# Editing a nanobody against a carboxymuconolactone decarboxylase family protein

The target is a carboxymuconolactone decarboxylase family protein from an Ignavibacteria bacterium.

Target sequence: MNFKHNTAEIKGISRLASAIASDDLIKVRHEIENCITTVNLEMIYEAILQSYLFCGFPAVIETLRIFNELSGGYFKEKEKFDPDNFEARGIKNCRSIYKSNFDKLISNMERFSPDIKQWMIIEGYGKVMGRSGLNLLEREFVNVAVLSTRYYENQLYSHLKGCINNGAGKEEIEEVLYSLKGIAKARNIEQACELLHSFKPK

Starting nanobody, numbered sequentially along the chain: QVQLQESGGGLVQPGGSLRLSCIASGRTFDLYVMGWFRQVPGKERTFVSGIRLKSGEEYYVNSVKGRFTISRDRAKNTVYLQMNSLKPEDTAVYYCAAREPNRPWRYWGQGTQVTVSS

A model of the two together, with the target as the first chain:
């Protein structure tokens, strides 16, 4: 198992990410209340920040407001902002997630939009997913939780593969997916598990 | 380790006041925030108020803003919660809690009952 943190902490931040993606601040508050007595606060903070890639600034700003209140004012000392490193870091992270599919991904994104390709690499995989506090596998679980809630099958497929490519077993991923019951739609969780089970052995 | 001991709970009428105290002992120099949670039977423990021990910055849930005031006495390692304009909805067991930087709320007192009833 390649988790930096225990499975209970991963389920906690995954449920929170799903709540943010559901656009329901009552659920968000409930999941933060569950987390702030059991989960490392840096993990909570980083999961909230990363969620903006899918949920946008308004959802994340409101979530940070609740987290600030319930934690009694937690903040992480500002990480050094080094934009010159974001592209190299983004390529490395994206290659780790996509493996042999990396070149095809880049080619497709370039054909669709050179701008979105650049932003995904520099901002998504470089600036955000390269931050300290969560490792790449843990960050993939946050992405899987969001994408199971706002169900975009192609992106979910890629990030489920990303979990496997970064050392998670199908059983571990399935356990996290089932932990989203009561937040993500039951239909979405079933489809995500079905998608996961369609992966061929390496 | 850190030990927390609450006092000051009791029975009051609506509109009344109580002052809770929490004394921290043990390895207290690592503590970053102290505060109060409350729990109604059958429900989860929820945050009420917190104070950063060094800066004195105060935090409150919306339902108690303007009615409750948290304060600290650094020399005595003690945190106070002044509860004014009490409502029946404030009835709960109040727990003192503390946390270190980057750590969850890990240190807990045994709780003190507050009952607001006419």
């Amino acid at each position: 198992m390649n988790f930096k943190h225990n499975t209970a902490e991963i389920k906690g931040i995954s449920r929170l990410a799903s709540a943010i993606a559901s656009d329901d601040l009552i659920k968000v508050r409930h999941e933060i209340e569950n987390c702030i007595t059991t989960v490392n606060l840096e993990m909570i903070y980083e999961a909230i920040l990363q969620s903006y890639l899918f949920c946008g600034f308004p959802a994340v700003i409101e979530t940070l407001r609740i987290f600030n209140e319930l934690s009694g004012g937690y903040f992480k000392e500002k990480e050094k902002f080094d934009p010159d490193n974001f592209e190299a870091r983004g390529i490395k992270n994206c290659r780790s997630i996509y493996k042999s599919n990396f070149d095809k991904l880049i080619s497709n994104m370039e054909r669709f939009s050179p701008d979105i390709k650049q932003w995904m690499i520099i901002e998504g995989y470089g600036k955000v997913m390269g931050r300290s506090g969560l490792n790449l596998l843990e960050r993939e679980f946050v992405n899987v939780a969001v994408l199971s809630t706002r169900y975009y099958e192609n992106q979910l497929y890629s990030h489920l593969k990303g979990c496997i490519n970064n050392g998670a077993g199908k059983e571990e991923i399935e356990e996290v997916l089932y932990s989203l019951k009561g937040i993500a739609k039951a239909r979405n969780i079933e489809q995500a598990c079905e998608l996961l089970h369609s992966f061929k052995p390496k | 380790q850190v030990q927390l001991q609450e006092s000051g709970g009791g029975l009051v009428q609506p509109g009344g006041s109580l002052r809770l105290s929490c004394i921290a002992s043990g390895r207290t120099f690592d503590l970053y925030v102290m505060g109060w949670f409350r729990q109604v039977p059958g429900k989860e423990r929820t945050f009420v108020s917190g104070i950063r021990l060094k800066s004195g910055e105060e935090y409150y849930v919306n339902s108690v803003k303007g009615r409750f005031t948290i304060s600290r006495d650094r020399a005595k390692n003690t945190v106070y919660l002044q509860m004014n304009s009490l409502k029946p909805e404030d009835t709960a067991v109040y727990y003192c809690a503390a946390r270190e930087p980057n750590r969850p709320w890990r240190y807990w007192g045994q709780g003190t009952q507050v009952t607001v009833s006419s």

All structures here are computed rather than measured, so read every effect on binding as a prediction.

Step 1. Tryptophan 105 to leucine, in CDR3: a far worse predicted binder. In the starting design, Trp105 pairs its backbone with that of target Ile36, rests against Ile36 and Ser71, and hydrogen bonds to the backbone of target Leu70. The leucine variant has no reliable bound pose. Leucine is smaller and its side chain cannot donate a hydrogen bond, so hydrophobicity alone is probably not enough here.

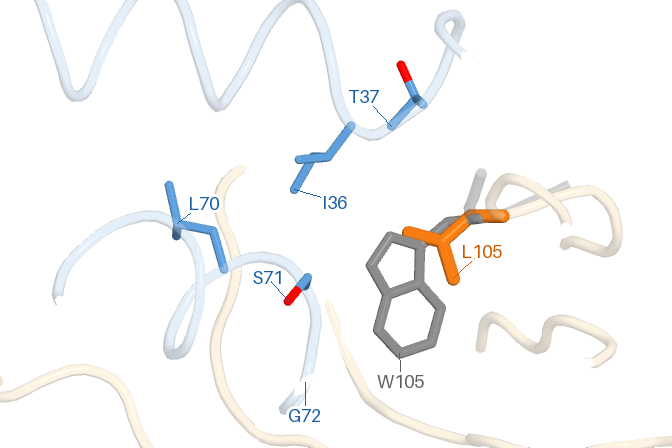
Tryptophan 105 to leucine, overlaid on the earlier pose, with the old side chain gray, the new one orange, and target residues including Ile36, Leu70 and Ser71 blue. These views use one predicted model apiece and draw its polar contacts as dashes; the text counts only contacts that most of the models share.

Step 2. Arginine 99 to tryptophan, also in CDR3, may make the nanobody much less potent at binding than the parent sequence. Arg99 lies against target Leu41 and hydrogen bonds to the backbone of target Ser71. With tryptophan there, the nanobody cannot be placed with confidence. A rigid double ring is plausibly a poor substitute for a flexible chain whose polar tip can reach a backbone carbonyl.

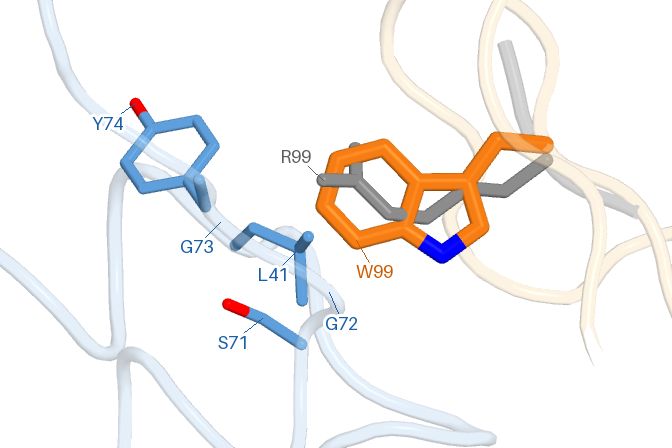
Arginine 99 to tryptophan, overlaid on the earlier pose beside target Leu41, Ser71 and Tyr74.

Step 3. Tyrosine 59 to serine in CDR2, together with tryptophan 105 to histidine, appears highly detrimental to predicted binding. In the parent sequence, Tyr59 covers target Asn68, Gly72 and Gly73, while Trp105 sits against target Ile36 and Ser71. Glycines leave the backbone exposed for a flat ring to lie on, and serine could cover little of that surface. Histidine also shrinks the ring at 105. No dependable complex emerges, and the loss cannot be divided between the edits.

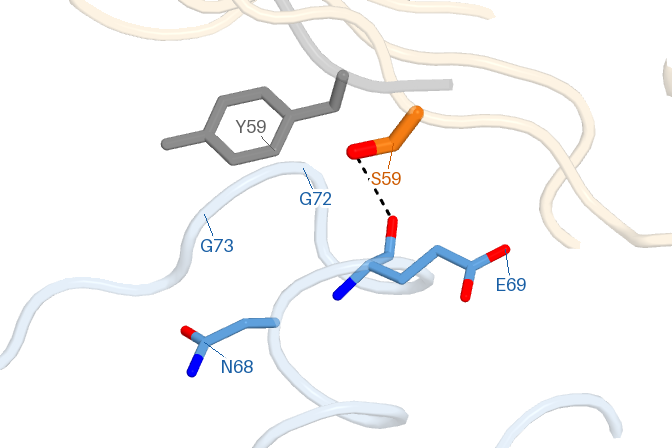
Tyrosine 59 to serine, with target Asn68, Glu69, Gly72 and Gly73.

Step 4. The arginine 52 to asparagine variant is predicted to bind more avidly than the parent sequence. Arg52, in CDR2, hydrogen bonds to the backbone of target Gly73 and leans on Gly73 and Phe75, whereas Asn52 only grazes target Gly72 and Gly73. Reduced contact does not explain a gain, although a shorter, neutral side chain may be easier to accommodate beside this loop. Asn52 is carried forward.

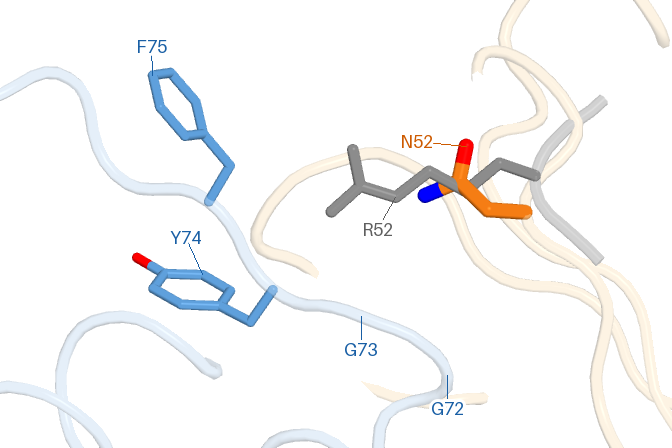
Arginine 52 to asparagine, beside the target loop from Gly72 to Phe75.

Step 5. After proline 104 to alanine and arginine 106 to lysine, both in CDR3, modelled binding is weaker. Pro104 fits against target Thr37, Thr38 and Val39, but alanine reaches only Thr37. Neither arginine nor lysine at 106 keeps a lasting contact with the target. The lost proline packing is the likelier cause, though this pair does not isolate it.

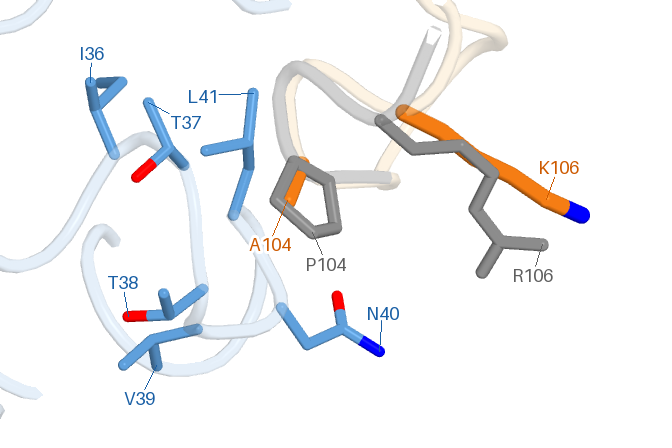
Proline 104 to alanine and arginine 106 to lysine, with target residues Ile36 through Leu41.

Step 6. Tyrosine 32 to arginine in CDR1, plus asparagine 102 to arginine in CDR3: essentially no change in predicted binding. Tyr32 only brushes target Gly73 and Phe75, and Arg32 makes no consistent contact. Arg102 keeps the backbone-to-backbone hydrogen bond with target Leu41, and trades a hydrogen bond to target Tyr74 for a salt bridge with target Glu42. The gains and losses may cancel, or each may be worth little. Neither edit is kept.

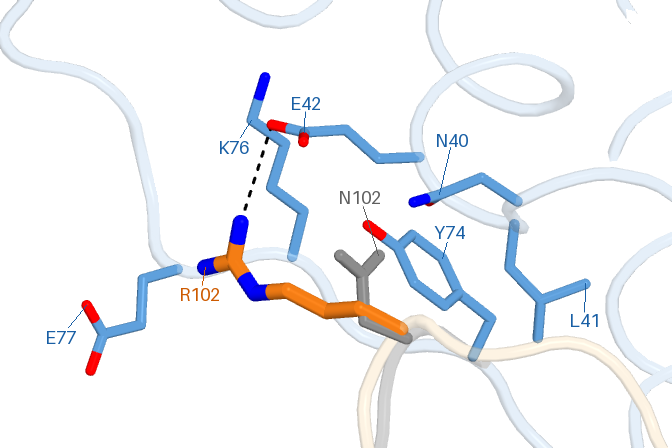
Asparagine 102 to arginine, near target Leu41, Glu42 and Tyr74.

Step 7. Asparagine 102 to glutamate is expected to leave the nanobody about as potent at binding as the parent sequence. Glu102 retains the hydrogen bonds to target Leu41 and Tyr74, settles against Tyr74, and adds a bond from its own backbone to target Asn40. It also brings a negative charge close to target Glu42, which may offset those additions. With the previous step, this suggests that the backbone pairing matters more than the charge at 102. Asn102 stays.

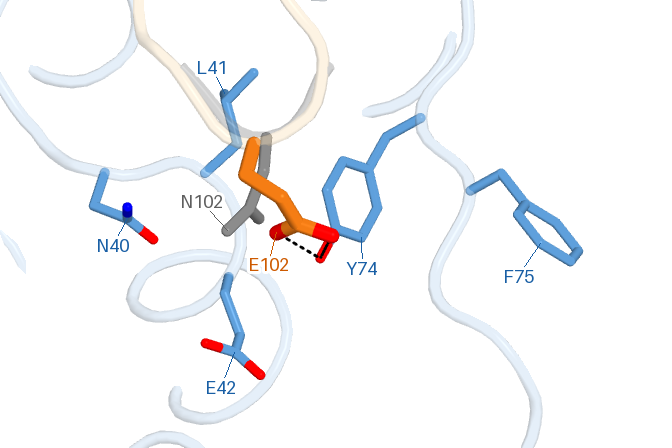
Asparagine 102 to glutamate, with target Asn40, Leu41, Glu42 and Tyr74.

Step 8. Tyrosine 59 to arginine with proline 104 to valine appears severely harmful to modelled binding. The parent sequence uses these rings to cover two target patches, Asn68 with Gly72 and Gly73, and Thr37 through Val39. The variant gives no trustworthy pose from which to read new contacts. Arginine puts a flexible, charged chain in place of an aromatic face, and valine lacks proline's backbone constraint, so either could be responsible.

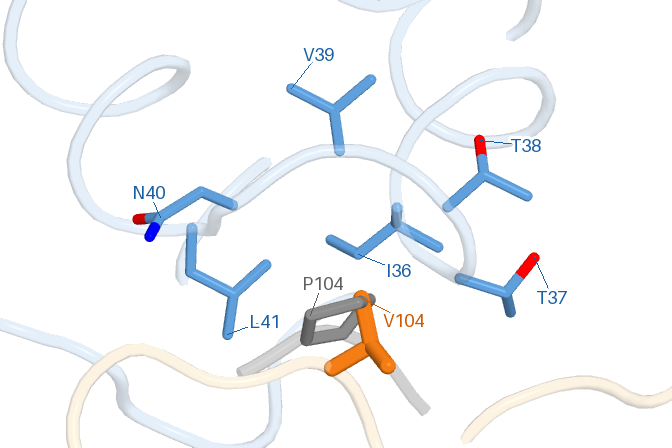
Proline 104 to valine, beside target Thr37, Thr38 and Val39.

Step 9. The variant with asparagine 52 to threonine and arginine 99 to lysine is predicted to bind far less avidly than the parent sequence. Asn52 has only glancing contact with the target, while Arg99 now rests on target Leu41 and Ser71 and hydrogen bonds to the backbones of Ser71 and Gly73. The variant's placement is uncertain. Lysine keeps the charge but lacks arginine's broad array of hydrogen bond donors, which makes it the main suspect, though threonine may contribute.

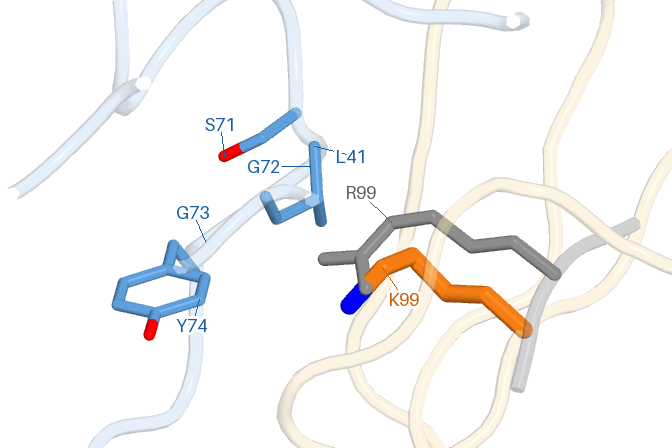
Arginine 99 to lysine, with target Leu41, Ser71 and Gly73.

Step 10. Computed binding after proline 104 to glycine is much weaker. Glycine has no side chain to replace the ring against target Thr37, Thr38 and Val39, and no convincing complex forms in the model. This single edit shows that position 104 matters in its own right. Proline probably supplies both a packing surface and the stiffness that holds neighbouring binder residue 105 in place.

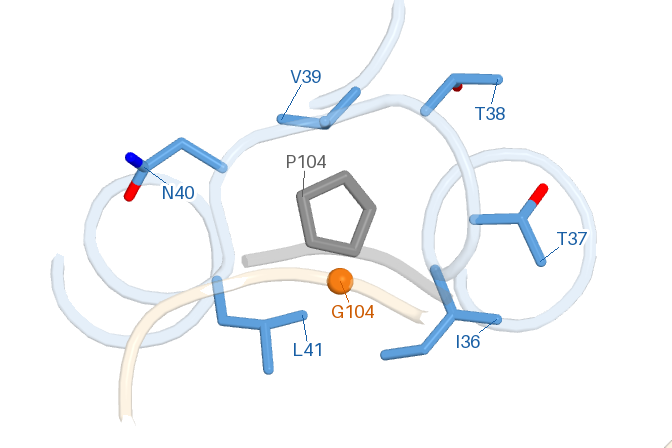
Proline 104 to glycine, alongside the target stretch from Ile36 to Leu41.

Step 11. Tyrosine 59 to aspartate and asparagine 102 to aspartate: a far poorer binder, by prediction. The first edit removes the ring over target Asn68, Gly72 and Gly73, and the second alters the residue bonded to target Leu41 and Tyr74. Both add negative charge near acidic parts of the target, around Glu69 and Glu42, but the pose is too uncertain to confirm repulsion. Since glutamate is tolerated at 102, the edit at 59 seems the more likely cause.

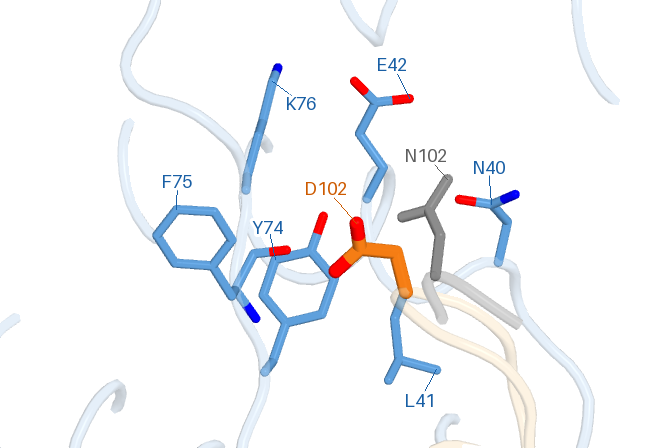
Asparagine 102 to aspartate, overlaid on the earlier pose near target Leu41, Glu42 and Tyr74.

Step 12. Tyrosine 59 to phenylalanine, with arginine 103 to serine in CDR3, is expected to make the nanobody more potent at binding than the parent sequence. Phe59 covers the same target residues, Asn68, Gly72 and Gly73, so the hydroxyl looks dispensable. Arg103 skims target Asn40 and Leu41, and Ser103 skims only Leu41. These nearly unchanged contacts do not reveal the source of the gain. Both edits join the parent sequence.

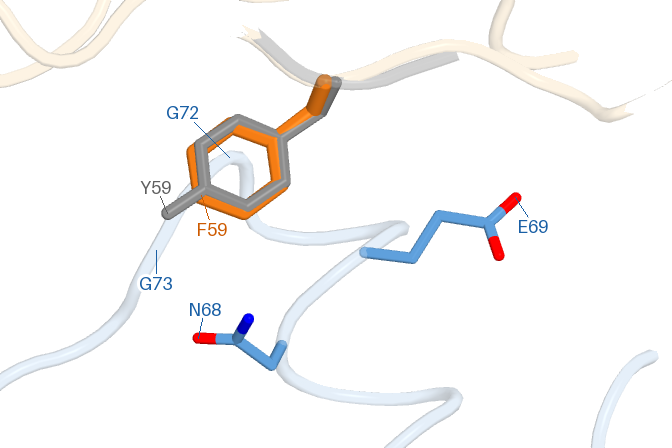
Tyrosine 59 to phenylalanine, with target Asn68, Glu69, Gly72 and Gly73.

Step 13. Phenylalanine 59 to tyrosine, combined with proline 104 to alanine, appears strongly detrimental to predicted binding. The restored tyrosine touches target Gly72 and Gly73 but loses Asn68, and Ala104 touches target Thr37 and Thr38 but loses Val39. Packing therefore thins at both patches. Contact with target Val39 also disappears in step 5, which fits a need for proline, although the reversal at 59 may share the blame.

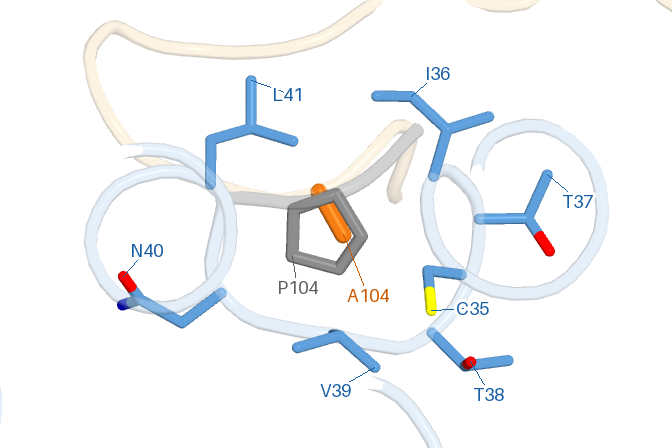
Proline 104 to alanine, with target residues Cys35 through Leu41.

Step 14. The variant with valine 33 to leucine in CDR1 and serine 103 to threonine is predicted to bind much less avidly than the parent sequence. Val33 sits directly against target Gly72, while Ser103 hardly reaches target Leu41. The variant has no well-defined bound position. A longer leucine could crowd the target's glycine loop, but an effect of the branched threonine on the shape of CDR3 cannot be excluded.

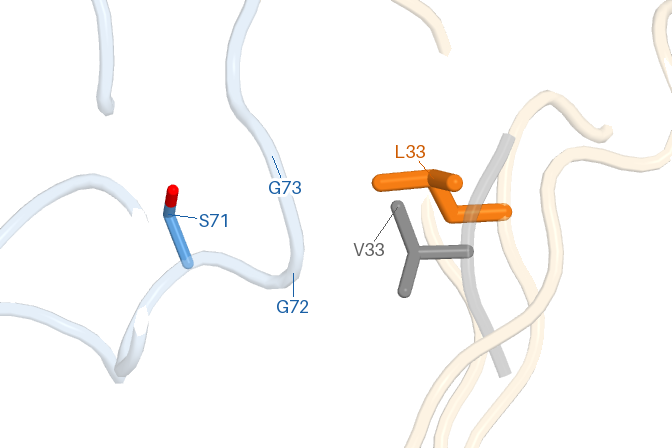
Valine 33 to leucine, beside target Ser71, Gly72 and Gly73.

Step 15. After proline 101 to arginine and tryptophan 105 to tyrosine, both in CDR3, predicted binding is far stronger. Tyr105 preserves tryptophan's backbone pairing with target Ile36, its packing against Ile36 and Ser71, and its hydrogen bond to the Leu70 backbone, and adds a bond to the Ser71 backbone. Arg101 lightly touches target Tyr74, whereas Pro101 has no persistent contact. Elsewhere, framework Thr46 now meets target Glu33, the backbone of binder Phe47 bonds to that same glutamate, and binder Asn52 bonds to the backbone of target Gly73, which Phe59 no longer covers. A large ring with a differently placed donor may let the whole nanobody seat better, though neither edit is tested alone. Both are kept.

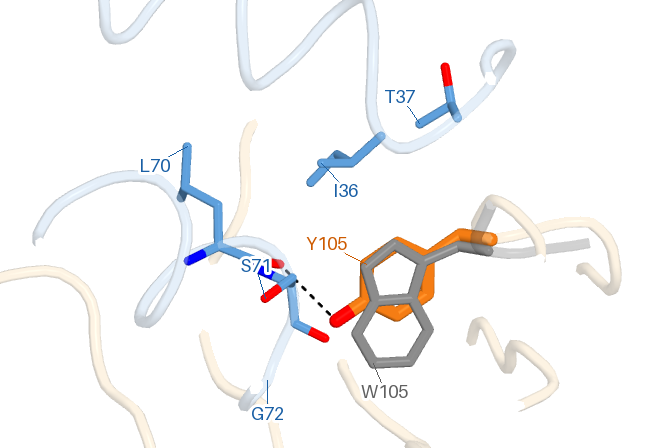
Tryptophan 105 to tyrosine, with target Ile36, Leu70 and Ser71.

The best design overall comes from step 15 and is predicted to bind far better than the start. It carries arginine 52 to asparagine, tyrosine 59 to phenylalanine, proline 101 to arginine, arginine 103 to serine and tryptophan 105 to tyrosine, and its interface is modelled with confidence.

Final sequence: QVQLQESGGGLVQPGGSLRLSCIASGRTFDLYVMGWFRQVPGKERTFVSGINLKSGEEFYVNSVKGRFTISRDRAKNTVYLQMNSLKPEDTAVYYCAARERNSPYRYWGQGTQVTVSS

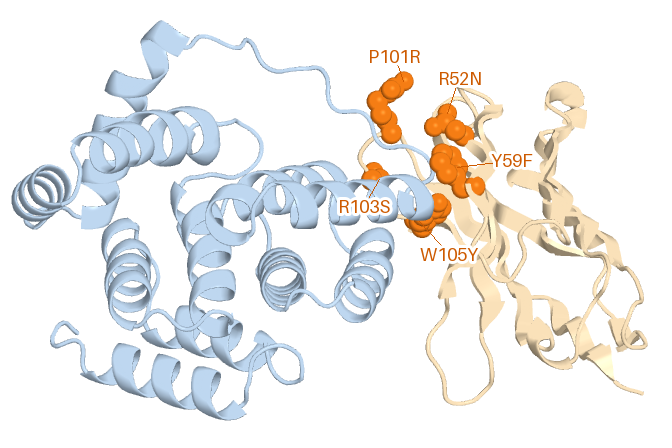
The whole final complex, with the target pale blue, the nanobody pale orange, and side chains that differ from the start as orange spheres.

The predictions favor a binder that fits closely against target Ile36 to Leu41 and Asn68 to Tyr74, and that hydrogen bonds to the backbone exposed there. CDR3 carries much of this interface, with arginine at 99 to reach the target backbone, proline at 104 for packing and probably rigidity, and a large aromatic hydrogen bond donor at 105, tyrosine in the best design. Beside the target's glycine loop, the favored binder residues are a compact valine at 33, asparagine over arginine at 52, and an aromatic ring at 59. Framework Phe37, Thr46, Phe47 and Trp108 add contacts but are untested.

Binder position 102 pairs through its backbone and accepts either charge, with no evident reward for a salt bridge. Arg101 and Ser103 belong to the best design, but their separate contributions are unknown. The predictions argue most directly against leucine at 105, tryptophan at 99 and glycine at 104. On the weaker evidence of paired edits, they also discourage histidine at 105, lysine at 99, alanine or valine at 104, leucine at 33, and giving up the ring at 59.